# Nanobody variants against the assimilatory nitrite reductase [NAD(P)H] small subunit

Bacterial target sequence: MAEWKSICELDEIPRMGSRVVRSTSGNIAIFRTSGGEVFALRDQCPHKGGPLSQGLVHGNQVTCPLHGWKLRLDTGEAVAPDEGCTRRYPVRIDSGTVFLQL

Starting nanobody (VHH) sequence: EVQVVESGGGLVQPGGSLRLSCAASGFTFSEGLTIMAWYRQAPGNQHERVAIILTGDKLIYRDSVKGRFTISRDNAKNTGYLQMNSLKSEDTAVYYCATAVSDLEVEGHKYNYWGQGTQVTVSS

The site spans three stretches of the target: E12 to R22, S53 to H58, and T63 to G68. The nanobody's CDR3 runs along the first and reaches the second, CDR2 meets the third, and CDR1 and framework residues help cover the last two. Numbering is sequential along each chain and follows no antibody scheme. All structures and binding effects here are computed, not measured.

Each design is made from, and compared with, the template, meaning the best sequence so far.

1. I60Q+K110T changes binder I60 in CDR2, which grazes target H67 and G68, and K110 in CDR3, which pairs backbones with target S18 and rests against Q54. Once both substitutions are in the sequence, predicted affinity is much higher, and this design becomes the template. Q60 hydrogen-bonds to the backbone of target H67, while T110 keeps the lysine's contacts and adds a bond to the S53 backbone. Both plausibly satisfy exposed main-chain groups, though their contributions cannot be separated here.

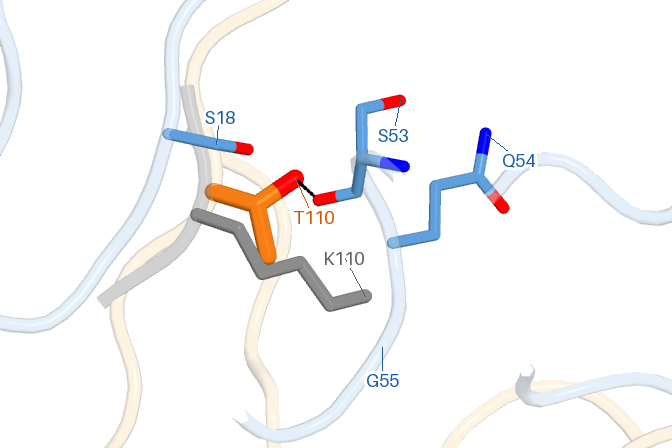
K110T beside target S18, S53, Q54 and G55, with the old side chain gray, the new one orange and target residues blue. Dashes in these pictures mark polar contacts in a single prediction; a bond that most other predictions lack is treated as absent in the text.

2. L54H+N112D alters binder L54, which lies against target P65, H67 and G68, and N112, which touches target M16 and L56 and bonds to the backbones of M16, G55 and V57. With the pair in place, modelled binding falls sharply, and the template is kept. No reliable bound structure emerges. Either a lost hydrophobic contact or a poorly accommodated charge could be responsible.

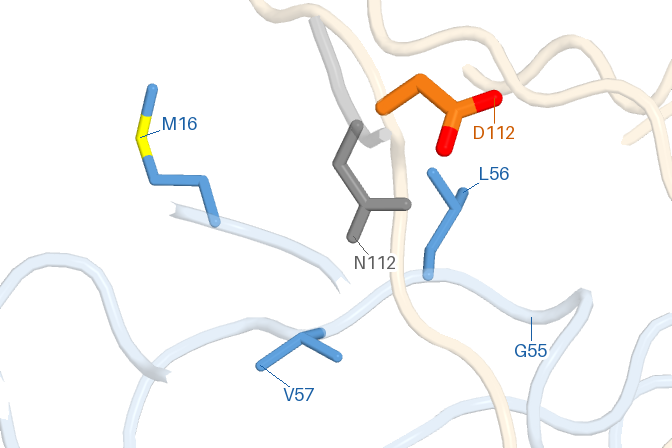
N112D overlaid on the template's pose, with target M16, G55, L56 and V57.

3. T99N replaces a CDR3 threonine that only brushes target L56. Predicted binding strength for this variant seems far lower than for the template, and its placement on the target is uncertain. So slight a contact does not explain the drop; the threonine may instead help shape CDR3.

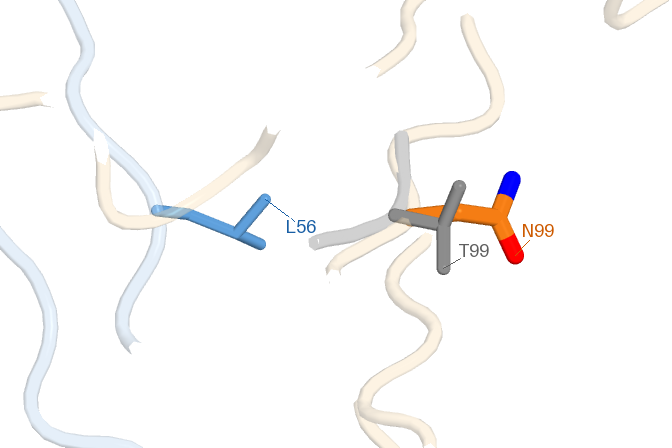
T99N overlaid on the template's pose, near target L56.

4. T34K changes a CDR1 residue that has no consistent contact with the target. The model says it strengthens the interface, and K34 joins the template. The lysine lies against target Q54, probably because its longer chain spans a gap that threonine cannot. Binder Y39 and W114 also pick up contact with target L56.

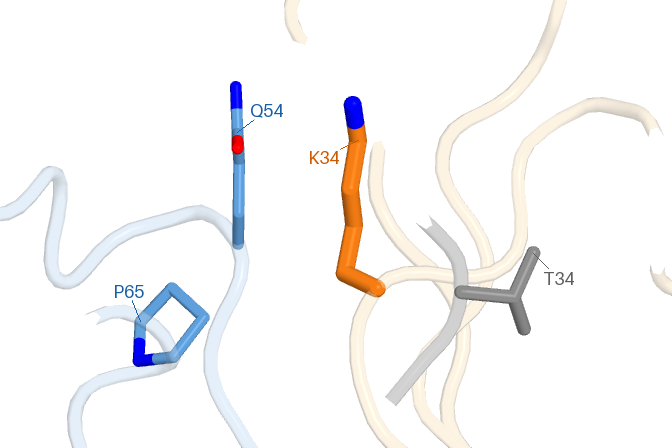
T34K with target Q54 and P65.

5. G108Q adds a side chain to a CDR3 position that pairs backbones with target V20. The computed binding outlook is positive, and Q108 is carried forward. It retains the backbone bond, leans on V20 and hydrogen-bonds to target Q54, while binder E107 gains a salt bridge to target R19. Glutamine appears to link two stretches of the site.

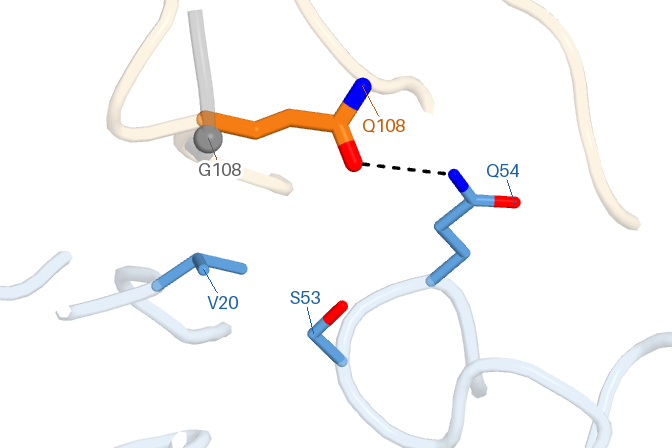
G108Q with target V20, S53 and Q54.

6. T110F replaces the binder threonine that bonds to the backbones of target S18 and S53 and touches Q54. Once it is in the sequence, affinity is expected to be lower, so T110 stays. The ring contacts target V20, S53 and Q54, but the S53 hydrogen bond disappears, as do the links from binder E107 to R19 and Q108 to Q54. Extra nonpolar surface apparently fails to repay the polar losses.

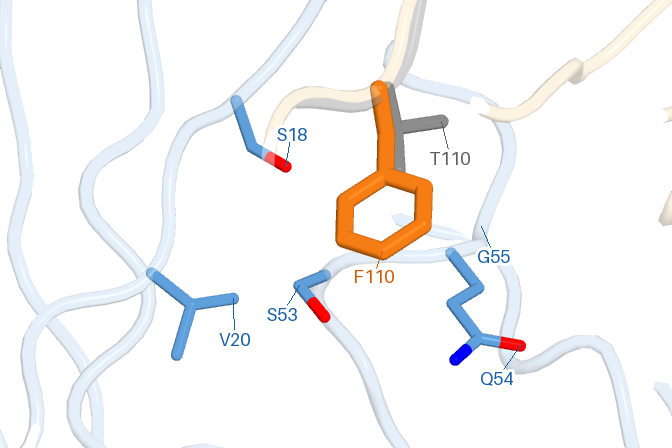
T110F with target S18, V20, S53, Q54 and G55.

7. Q108G+T110V removes the binder side chain that reaches target V20 and Q54, along with the hydroxyl directed at S53. With both in place, predicted binding falls steeply. Backbone pairing with V20 and S18 survives and valine touches S53 and Q54, but both side-chain hydrogen bonds and the R19 salt bridge are gone. Valine is shaped like threonine, so the missing hydroxyl may compound the cost of undoing design 5.

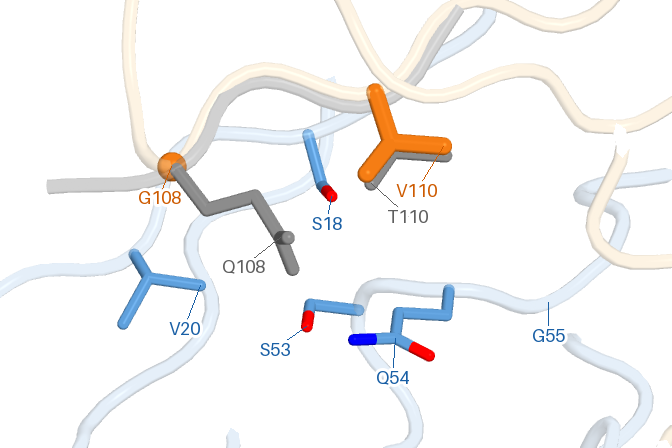
Q108G+T110V with target S18, V20, S53, Q54 and G55.

8. T110S trims a methyl group from the binder residue that meets target S18, S53 and Q54. Computed binding seems weaker than for the template. Serine keeps both hydrogen bonds but no longer touches Q54, and binder E107 and Q108 lose their side-chain contacts. A hydroxyl alone appears insufficient, and the methyl may help seat this part of the loop.

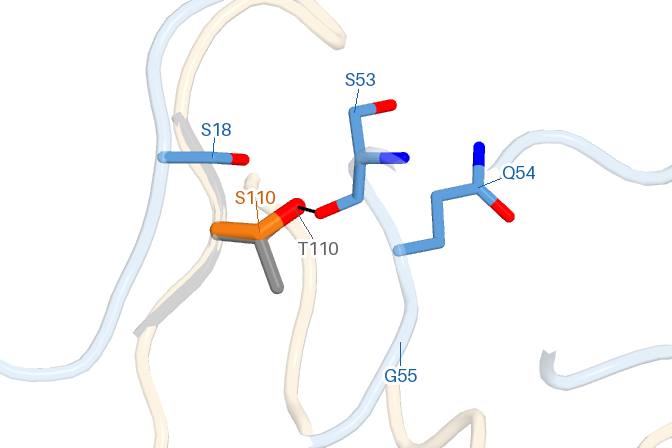
T110S with target S18, S53, Q54 and G55.

9. K34L exchanges the CDR1 lysine lying against target Q54. The model says this weakens the interface, so K34 remains. Leucine still touches Q54, although binder Q108 loses its bond to that residue. Lysine's length or charge may suit this polar spot better than either leucine or threonine, but the contacts do not settle the cause.

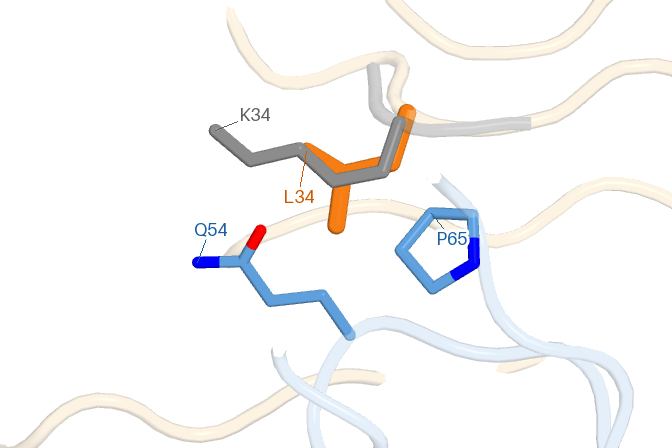
K34L with target Q54 and P65.

10. Q60E+T110M changes the binder side chains that bond to the backbones of target H67 and S53, respectively. The predicted binding outlook is strongly negative. E60 makes no lasting contact, M110 touches S53 and Q54 without the S53 bond, and binder K58, E107 and Q108 each lose a polar link. Neither new side chain can donate a hydrogen bond to a backbone carbonyl, a likely reason, although the cost cannot be divided between them.

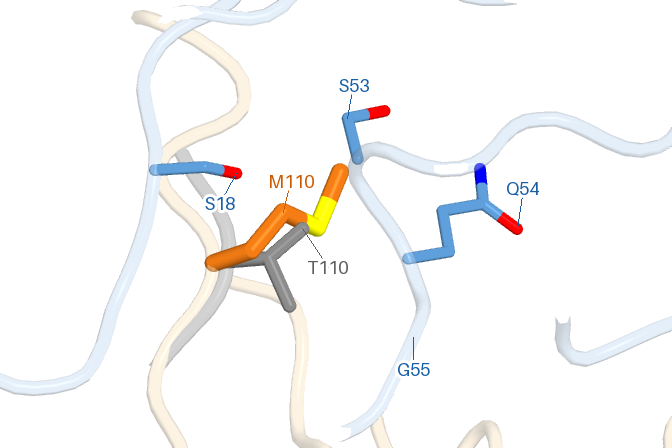
T110M with target S18, S53, Q54 and G55.

11. T110V+Y111R alters neighbouring CDR3 residues: the threonine bonded to target S18 and S53, and a tyrosine resting on target P14. Once the two are in the sequence, modelled affinity is lower. R111 still meets P14, but V110 lacks the S53 bond, and the R19 salt bridge and binder Q108's bond to Q54 are lost. This resembles other replacements of T110, though arginine may also contribute.

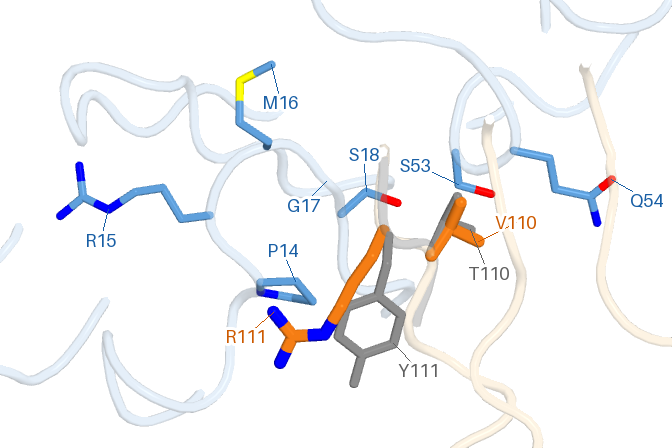
T110V+Y111R with target P14 to S18, S53 and Q54.

12. N112D, now alone, changes the binder asparagine that sits against target M16 and L56 and bonds to the G55 and V57 backbones. With it in place, predicted binding falls a long way, and no dependable complex is obtained. Aspartate is similar in size but replaces a donor amide with a negative charge, probably a poor match for backbone carbonyls. This substitution could by itself account for design 2.

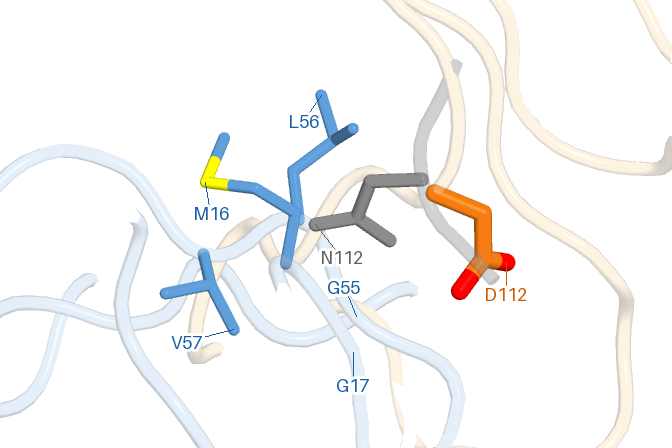
N112D overlaid on the template's pose, with target M16, G17, G55, L56 and V57.

13. L54Q+T110L replaces the binder leucine covering target P65, H67 and G68, and the threonine beside target S18, S53 and Q54. Computed binding strength seems far below the template's. The model cannot place this variant with confidence, so its contacts are unknown. Losing the threonine hydroxyl probably hurts, and the separate effect of L54Q remains open.

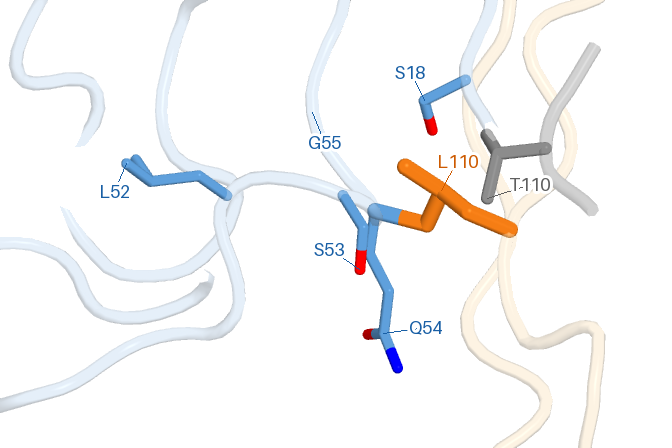
T110L with target S18, L52, S53, Q54 and G55.

14. Y111V shrinks the CDR3 residue resting on target P14. The model says the interface stays about as strong, and the template keeps Y111. Valine still reaches P14, suggesting that the ring is dispensable. Binder E107 gains a backbone hydrogen bond with target R19, while Q108 loses its side-chain contacts with V20 and Q54, so losing those does not always signal a weaker prediction.

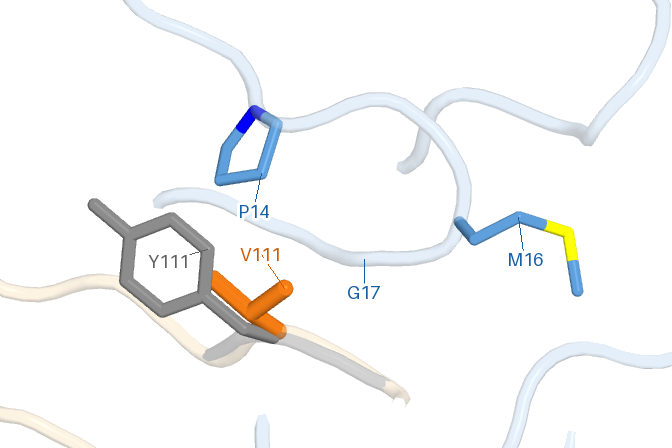
Y111V with target P14, M16 and G17.

15. A37V+T99P changes two binder residues that each just skim target L56. The modelled binding outlook is negative. V37 makes fuller contact with L56 and P99 stays marginal, while binder A98 loses its contact with L56. Proline may distort the base of CDR3, or valine may crowd the patch; this design cannot distinguish the two.

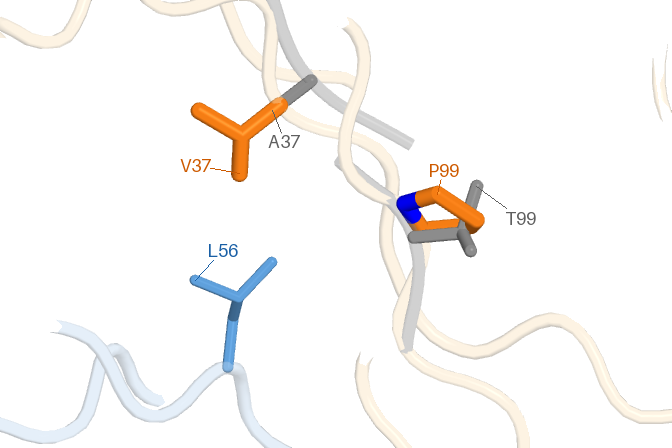
A37V+T99P with target L56.

16. N112I puts a hydrophobic side chain where the binder's amide bonds to the backbones of target G55 and V57. Once it is in the sequence, expected affinity is much lower. Isoleucine keeps the backbone pairing with target M16 and fits against M16, L56 and V57, but both side-chain hydrogen bonds vanish. Together with N112D, this suggests that the position needs a neutral hydrogen-bonding group.

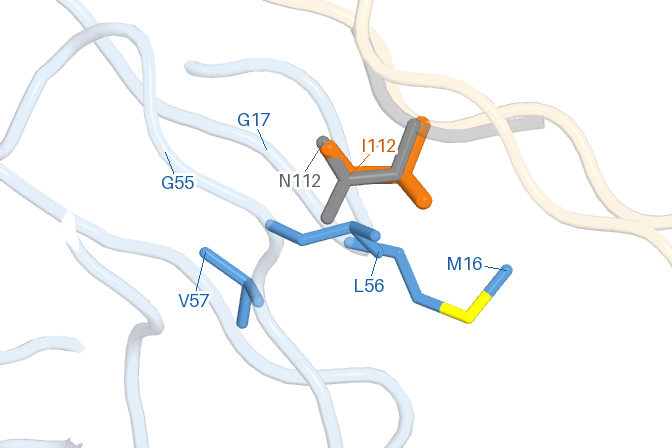
N112I with target M16, G17, G55, L56 and V57.

The best sequence overall is design 5, T34K+I60Q+G108Q+K110T, which is predicted to bind far better than the start and has a confidently modelled interface.

Final sequence: EVQVVESGGGLVQPGGSLRLSCAASGFTFSEGLKIMAWYRQAPGNQHERVAIILTGDKLQYRDSVKGRFTISRDNAKNTGYLQMNSLKSEDTAVYYCATAVSDLEVEQHTYNYWGQGTQVTVSS

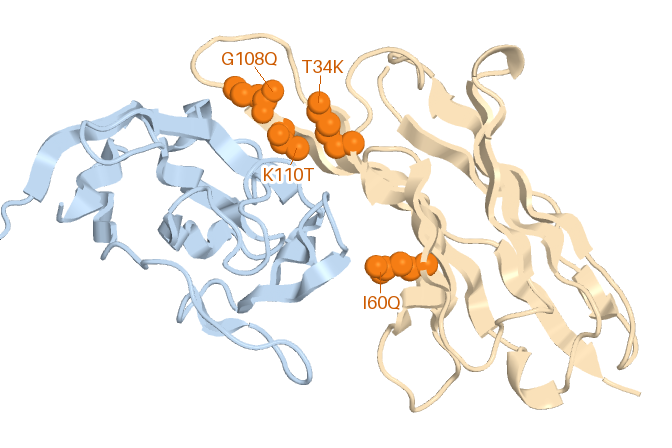
The final complex, with the target pale blue, the binder pale orange and the side chains that differ from the start as orange spheres.

The predictions favor a binder that hydrogen-bonds to this target's main chain. CDR3 positions 108, 110 and 112 pair backbones with target V20, S18 and M16. Their preferred side chains are glutamine at 108 for its reach, threonine at 110 for its hydroxyl and methyl, and asparagine at 112 for its neutral amide. Lysine is preferred at binder position 34, beside target Q54. Glutamine at 60 bonds to the target H67 backbone, although its support comes only from paired substitutions.

Around these polar contacts, binder I35, Y39, A98 and A100 enclose target L56, W114 covers target M16 and H58, and L54 lies on the target's P65 loop. Binder position 111 accepts tyrosine or valine. The predictions argue against aspartate or isoleucine at 112, replacing T110 or T99, and leucine at 34, and more broadly against trading a hydrogen bond to the target's backbone for hydrophobic bulk.